# Substitutions in a minibinder against protein-L-isoaspartate O-methyltransferase

The target is protein-L-isoaspartate O-methyltransferase from Bacteroidota.

Target sequence: MNDDIEQREARLKVIERIAKKNDFRADVMAAMEAVERHKFIAEHQQEKAYRDKPLPIDAGQTISQITTVAAQTNLLDLQKGQKVLEIGTGSGYQTAILLELGYEVYSMERIEKLHLLARENLNKTGYDKAVLVYGDGFEGLPQYAPYDGILITCAAPEIPEKLKEQLAIGGRMVVPVGVYLQKMTVVERISKDDYHTSFEGHYHFVPMLKGKISDI

Starting minibinder: HSGMTVSEFIKYLEDSDASKYEKAEEAQEYLENTDLSPKDKYKLLLFLADNGIIGLNFTEEQYLN

Predicted structure:
Amino acid sequence: MNDDIEQREARLKVIERIAKKNDFRADVMAAMEAVERHKFIAEHQQEKAYRDKPLPIDAGQTISQITTVAAQTNLLDLQKGQKVLEIGTGSGYQTAILLELGYEVYSMERIEKLHLLARENLNKTGYDKAVLVYGDGFEGLPQYAPYDGILITCAAPEIPEKLKEQLAIGGRMVVPVGVYLQKMTVVERISKDDYHTSFEGHYHFVPMLKGKISDI
Amino acid sequence: HSGMTVSEFIKYLEDSDASKYEKAEEAQEYLENTDLSPKDKYKLLLFLADNGIIGLNFTEEQYLN
Repeated sequence: MNDDIEQREARLKVIERIAKKNDFRADVMAAMEAVERHKFIAEHQQEKAYRDKPLPIDAGQTISQITTVAAQTNLLDLQKGQKVLEIGTGSGYQTAILLELGYEVYSMERIEKLHLLARENLNKTGYDKAVLVYGDGFEGLPQYAPYDGILITCAAPEIPEKLKEQLAIGGRMVVPVGVYLQKMTVVERISKDDYHTSFEGHYHFVPMLKGKISDI
Repeated sequence: HSGMTVSEFIKYLEDSDASKYEKAEEAQEYLENTDLSPKDKYKLLLFLADNGIIGLNFTEEQYLN
């Protein structure tokens, strides 16, 4: 897999700007420099890859703004080797970032076309070690629980209770919560029945929906 | 702020000394209590994102059809 010099220069430049404006972990910023975001984007969108903006992907979904990906990844606060569940595989870009950080990654996508697209994108970029699951994100993946981190990349109307139960003690769930605007919400599991919740800014995300979609 | 057009609300926010967090909370309330067209909602969301008040995970095409 070859990186275009122009694309690499654009990537390093936008990541440098993001790092200067934010207090994100150095390893997160390094992972963002390493993962070739443009390879998770349709060919006709390639020139927009490193504008810090969301871009459309198939099935009415998006690849998130670069700063948002960095912010959510930073909030997980995980170390290499820890176990993370991602809800909303999408194009596979966020999944690749988590893999570059050395996490054990499980990722769910409810839309079959995106599940297949993500698998293709991740294989082509060499990020093929995630467990990718076509399924309803509200159910989580209890068979592989507990998770040290759970990352939700779509808007949930309320904190998903089934996902909270799949957190390891000391684990964190990062979820945008709300109907109109979302608060980026961090839920930390303190003990079996005790959780701490905090808020880290406002967003507008695509909604988290129940069920699976196979008709594309 | 109920009864303001989206343009009037944006000007209100531009003139306000409130923090970004407070502006986002006011925008949440406005969105909750104001019947806006999809175009007007996206106009507000874009303003909020351009001013660093929110992060935005929609494109205009996806939001408007």

All structures here are computed, and every statement about binding is a prediction drawn from them, not a measurement.

## Round 1: Glu32→Tyr/Asn57→Leu

The pair Glu32→Tyr/Asn57→Leu is predicted to bind more weakly than the starting design. In the parent, Glu32 of the binder's second helix rests against target Tyr180. Asn57, in a binder loop, hydrogen-bonds to target Ser64 and touches Phe205, while its backbone bonds to target Thr62 and His204. The variant cannot be placed reliably on the target, and either substitution could be responsible.

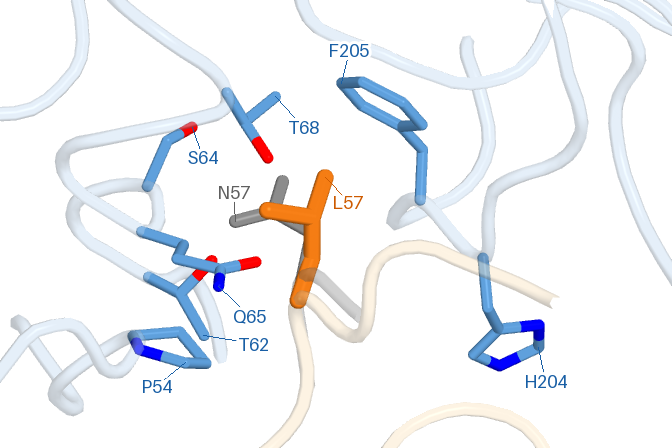
Asn57→Leu near target Thr62, Ser64, His204 and Phe205, with the old side chain in gray, the new one in orange and target residues in blue. Only one of the repeated predictions is pictured each time, with dashes for its possible hydrogen bonds; the discussion ignores those that don't recur across predictions.

## Round 2: Glu25→Asp

Glu25→Asp is expected to reduce affinity. From the second helix, Glu25 lies against target His202 and hydrogen-bonds to it. Aspartate keeps the charge but is shorter and less suited to a helix. Either difference might matter, but the modeled complex is too uncertain to show a cause.

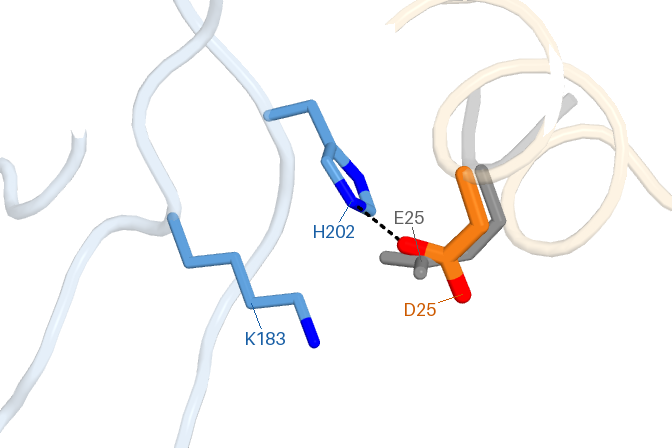
Glu25→Asp beside target Lys183 and His202.

## Round 3: Ala27→Gln

The calculation disfavors Ala27→Gln. This alanine, also in the second helix, only grazes target Leu181. A longer, polar side chain may be hard to accommodate there, although no dependable binding geometry emerges to confirm it.

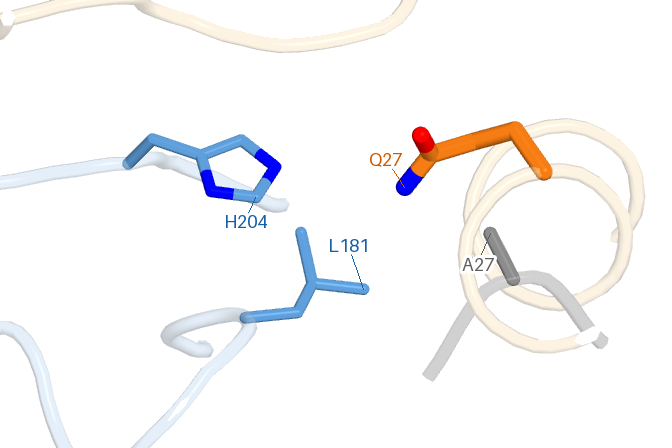
Ala27→Gln with target Leu181 and His204.

## Round 4: Gly55→Ser

Gly55→Ser is predicted to be tolerated, with little change in binding. Gly55 of the binder loop pairs its backbone with those of target His202 and His204, at the end of a strand. Serine preserves this pairing and adds contact with target Tyr203, while binder Asn57 loses its bond to target Thr62. A small side chain appears to fit without net benefit, and the parent is retained.

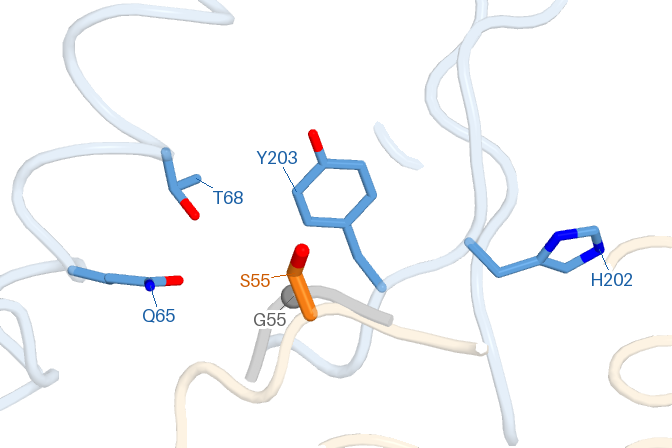
Gly55→Ser among target Gln65, Thr68, His202 and Tyr203.

## Round 5: Asn57→Leu/Thr59→Tyr

Together, Asn57→Leu/Thr59→Tyr are expected to hurt binding. Leu57 makes none of the asparagine's hydrogen bonds and merely brushes target Pro54 and His204. Farther along the loop, Thr59 sits against target Leu55 and Pro56, whereas Tyr59 only skims target Gly60 and Thr62. Binder Leu56 gains contact with target Pro54, apparently too little to compensate. Both altered positions lose their hold, so the cost cannot be assigned to one.

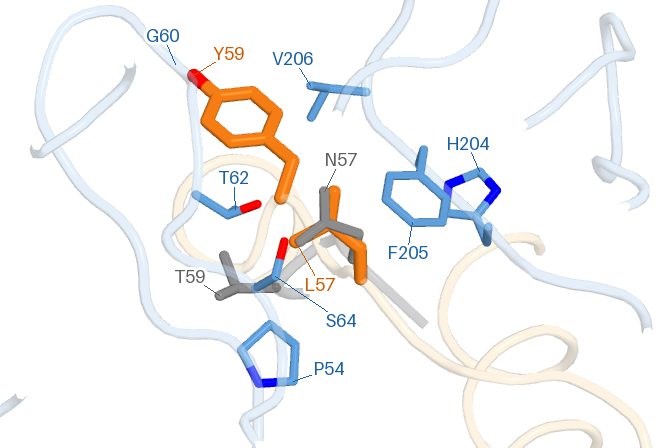
Asn57→Leu/Thr59→Tyr with target Pro54, Gly60, Thr62, Ser64 and His204.

## Round 6: Asn57→Phe

Asn57→Phe alone is predicted to be damaging. The ring finds contacts with target Ile63, Ser64, Phe205 and Val206, and the backbone still pairs with target His204. However, the hydrogen bonds to target Thr62 and Ser64 disappear. Neighbors suffer too: binder Leu56 leaves target His204, and binder Phe58 leaves target Phe205 and Val206. This site probably suits a compact polar group better than a hydrophobic one, a reading consistent with both variants containing Leu57.

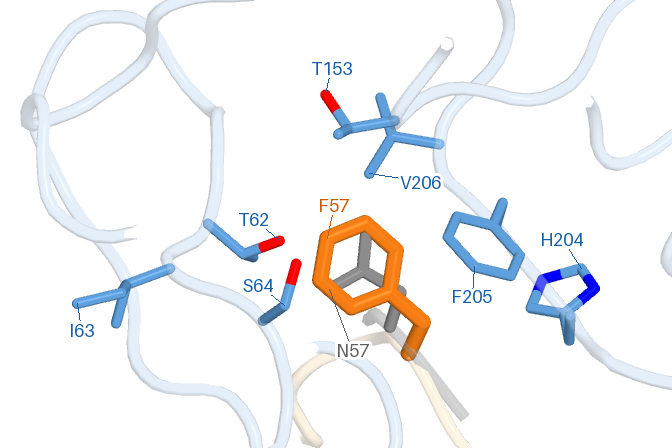
Asn57→Phe among target Thr62, Ile63, Ser64, His204, Phe205 and Val206.

## Round 7: Leu31→Ile

Predicted affinity is essentially unchanged by Leu31→Ile. Either isomer extends from the second helix to cover target Tyr180 and Leu181, suggesting that this nonpolar patch accepts some variation in shape. Binder Gln28 loses its hydrogen bond to the backbone of target Leu181 without an evident net penalty. Leucine stays.

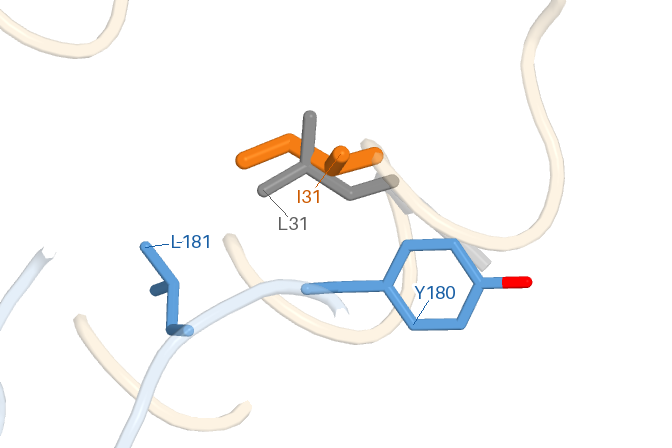
Leu31→Ile against target Tyr180 and Leu181.

## Round 8: Gln28→Asn

With Gln28→Asn, the binder is predicted to bind more tightly. Gln28, in the second helix, touches target Tyr180 and Leu181 and hydrogen-bonds to the Leu181 backbone. Asparagine gives up Tyr180 but keeps the bond and the contact with Leu181. The position gains no new partner, so the contacts alone do not explain the improvement. One possibility is that the shorter amide makes the same bond with less flexibility to lose. This variant becomes the parent.

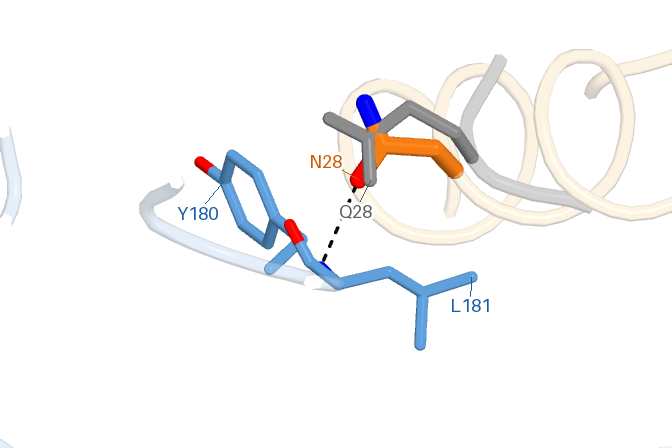
Gln28→Asn beside target Tyr180 and Leu181.

## Round 9: Leu56→Met/Phe58→Tyr

The calculation is indifferent to Leu56→Met/Phe58→Tyr. In the binder loop, methionine lies against target His204 just as leucine does. Tyr58 retains the phenylalanine's contacts with target His204 and Val206 and also reaches Phe205, but its hydroxyl finds no hydrogen-bond partner on the target. These conservative substitutions seem to do much the same job as the originals, and neither is carried forward.

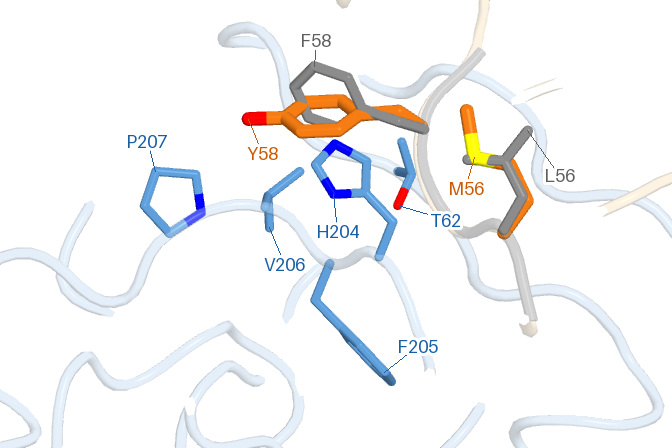
Leu56→Met/Phe58→Tyr near target His204, Phe205 and Val206.

## Round 10: Tyr21→Phe

Tyr21→Phe is expected neither to help nor to hurt appreciably. Both rings project from the second helix onto target His202, and phenylalanine also meets target Lys183. The hydroxyl therefore appears dispensable, with the ring supplying the useful contact. The parent keeps its tyrosine.

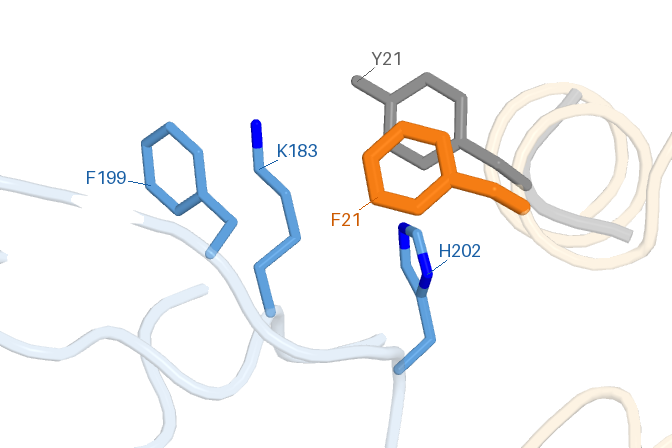
Tyr21→Phe with target Lys183, Phe199 and His202.

## Round 11: Lys41→Phe

Lys41→Phe is predicted to bind about as well as the parent. Lys41, in the binder's third helix, has no persistent partner on the target. Phenylalanine reaches target His204, and binder Leu48 comes against target Leu181. Why these additions bring no advantage is unclear from the contacts, and the substitution is not adopted.

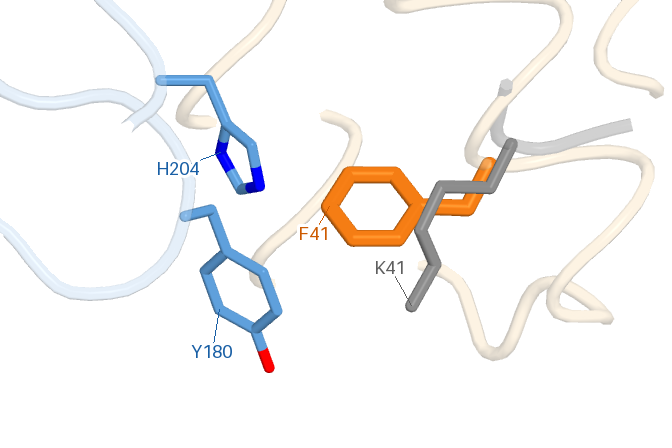
Lys41→Phe near target Tyr180 and His204.

## Round 12: Glu32→Val

Glu32→Val is disfavored by the calculation. Both side chains touch target Tyr180, so a lost contact does not account for the result. Valine is short, branched and less favorable in a helix, and it removes a charge. Since the variant containing Tyr32 also fares worse, glutamate's flexible, polar side chain may suit this spot, though only valine is tested alone.

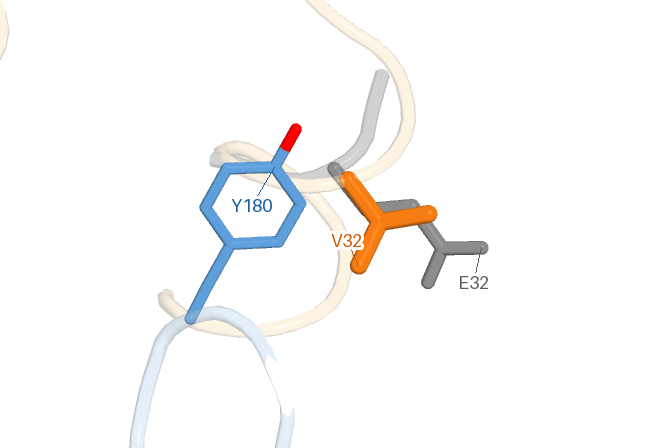
Glu32→Val beside target Tyr180.

## Round 13: Glu25→Gln/Leu56→Tyr

The combination Glu25→Gln/Leu56→Tyr is predicted to bind far more tightly. Gln25 gives up the glutamate's hydrogen bond to target His202 and is left with only a glancing contact. Position 56 changes partners: leucine rests on target His204, whereas tyrosine lies against target Pro54 and Gln65. Its backbone now pairs with that of target Gln65 and also hydrogen-bonds to target Thr68.

The surroundings adjust. Binder Asn57, which in the current parent's model bonds to target Gln65 and Thr68, releases them and bonds to target Ser64, as it does in the starting design. Binder Ile54 gains target Tyr203, and binder Leu48 gains target Leu181.

A plausible reading is that the aromatic ring settles against the proline and seats the loop where its backbone can make better hydrogen bonds. Removing the charge at position 25 could also contribute, and neither substitution is tested alone. Both pass into the new parent.

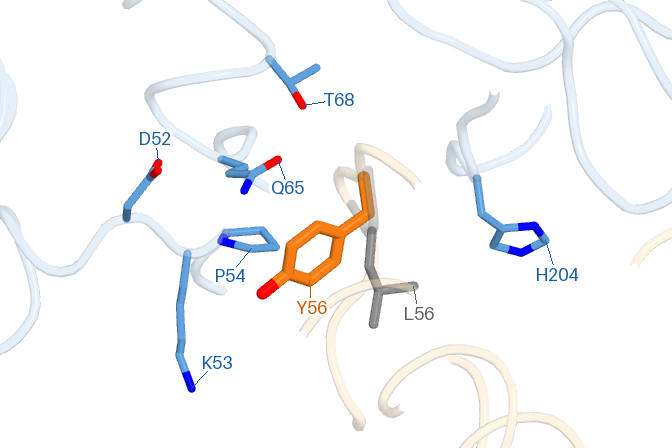
Leu56→Tyr among target Pro54, Gln65, Thr68 and His204.

## Round 14: Tyr21→Gln/Gly55→Phe

Tyr21→Gln/Gly55→Phe is expected to reduce affinity sharply. Gln21 scarcely reaches target His202, on which the tyrosine ring rests. Phe55 keeps the backbone pairing with target His202 and His204 and sets its ring against target Thr67 and Tyr203. Meanwhile, binder Tyr56 loses its backbone pairing with target Gln65, and binder Gln62 leaves target Val206. A position that accepts serine may be unable to take a ring without shifting the loop, but the loss of the aromatic group at position 21 could matter as well.

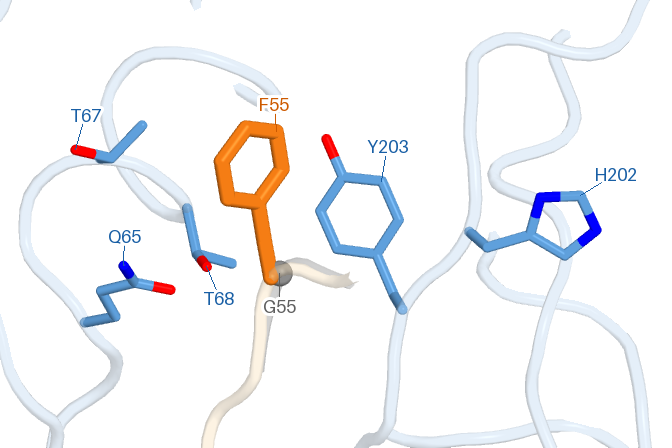
Gly55→Phe among target Gln65, Thr67, Thr68, His202 and Tyr203.

## Round 15: Gln25→Leu

Gln25→Leu is predicted to be tolerated, leaving affinity about level. Like glutamine, leucine makes only marginal contact with target His202. In this parent, position 25 evidently needs no hydrogen bond. Glutamate, glutamine and leucine all suit a helix better than aspartate, which may explain the result of round 2 better than a missing bond would. Gln25 is retained.

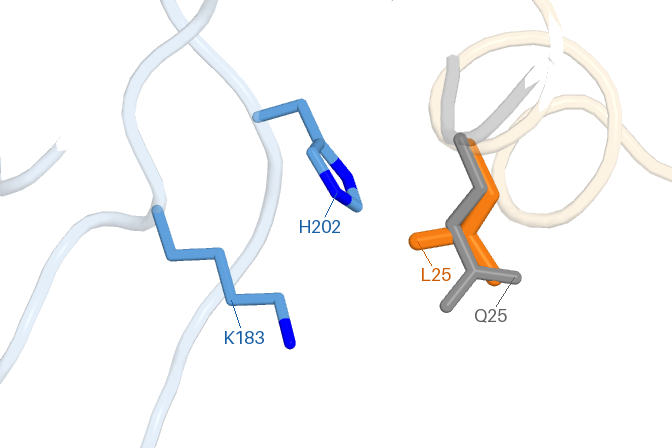
Gln25→Leu near target Lys183 and His202.

## Round 16: Ala24→Leu/Glu61→Ser

The calculation strongly disfavors Ala24→Leu/Glu61→Ser. Leu24, in the second helix, touches target His202 as alanine does, but binder Tyr21 loses that histidine. Binder Asn28 also loses both its hydrogen bond and its packing with target Leu181. In the loop, Glu61 lightly touches target Pro56, Ile57 and Gly60, while serine has no lasting contact. A salt bridge appears between binder Asp50 and target Lys53 but does not rescue the design. The losses on either side of position 24 suggest that leucine props the helix away from the target, although Ser61 may share the blame.

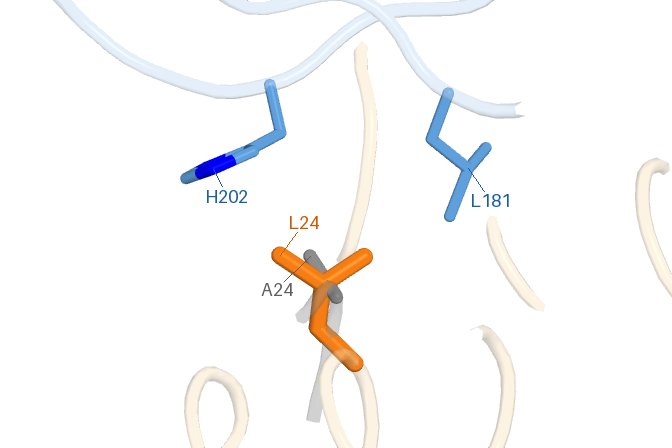
Ala24→Leu beside target Leu181 and His202.

## Round 17: Ala24→Gln/Phe58→Asn

Ala24→Gln/Phe58→Asn is predicted to be highly damaging. Locally, both substitutions look productive. Gln24 touches target Gly201 and hydrogen-bonds to both the side chain and backbone of His202. Asn58 keeps the phenylalanine's contact with target His204, pairs with its backbone and reaches target Phe205 and Val206. Elsewhere, binder Asn28 gains target His202, binder Lys41 gains target Tyr180, and binder Tyr56 gains target His204.

Yet binder Tyr21 again parts from target His202, and binder Asn28 from target Leu181. The same losses with two different large residues at position 24 suggest that alanine's small size lets its neighbors reach the target. Removing the ring at position 58 may add to the cost. The parent stands.

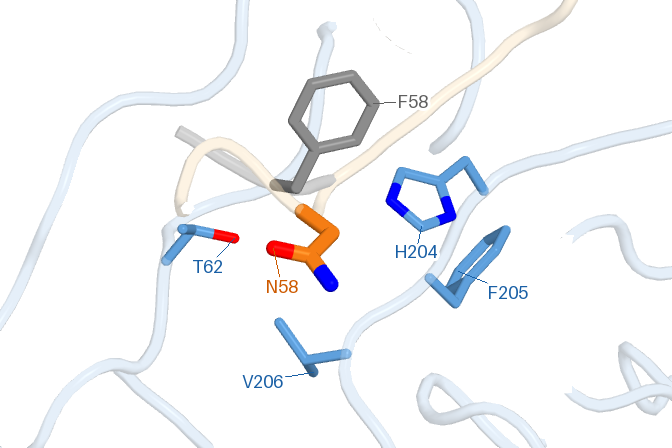
Phe58→Asn with target Thr62, His204, Phe205 and Val206.

## The final design

The best design is that of round 13. It carries Glu25→Gln/Gln28→Asn/Leu56→Tyr and is predicted to bind far more tightly than the starting design, with a confidently modeled interface.

Final sequence: HSGMTVSEFIKYLEDSDASKYEKAQEANEYLENTDLSPKDKYKLLLFLADNGIIGYNFTEEQYLN

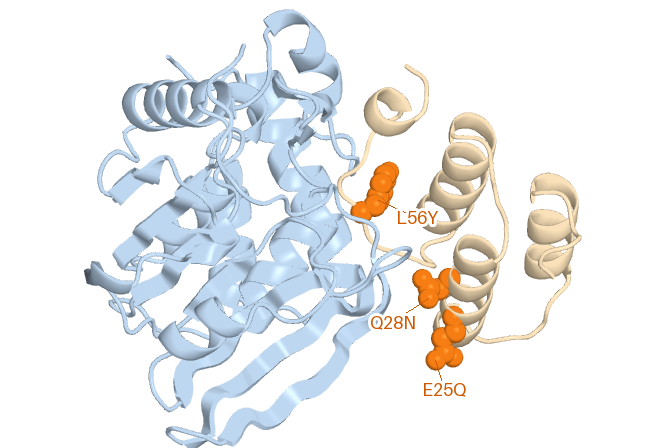
The whole final complex, with the target in pale blue, the binder in pale orange and the side chains that differ from the start as orange spheres.

## What the predictions favor for this target

The predictions favor a binder loop held by backbone hydrogen bonds to target His202 and His204 on one side and to the region from target Thr62 to Thr68 on the other. Binder position 55 is best kept small, as glycine or serine. Tyrosine at 56, against target Pro54 and Gln65, belongs to the most advantageous pair of substitutions. Position 57 favors asparagine, which bonds to target Ser64 and, in the final model, to the backbones of target Thr153 and Val206. An aromatic ring at 58 and threonine at 59 are the safer choices, though neither position is varied alone.

The binder's second helix covers target His202, Leu181 and Tyr180. Here the calculation favors an aromatic ring at 21, alanine at 24 and 27, a short amide at 28, leucine or isoleucine at 31, and glutamate at 32. Position 25 accepts glutamine or leucine.

Substitutions to avoid are aspartate at 25, glutamine at 27, valine at 32 and hydrophobic residues at 57. Bulk at 24 or 55 is also suspect, on the evidence of paired substitutions. Added contacts are not enough by themselves: several variants gain them while displacing their neighbors and are predicted to bind more weakly.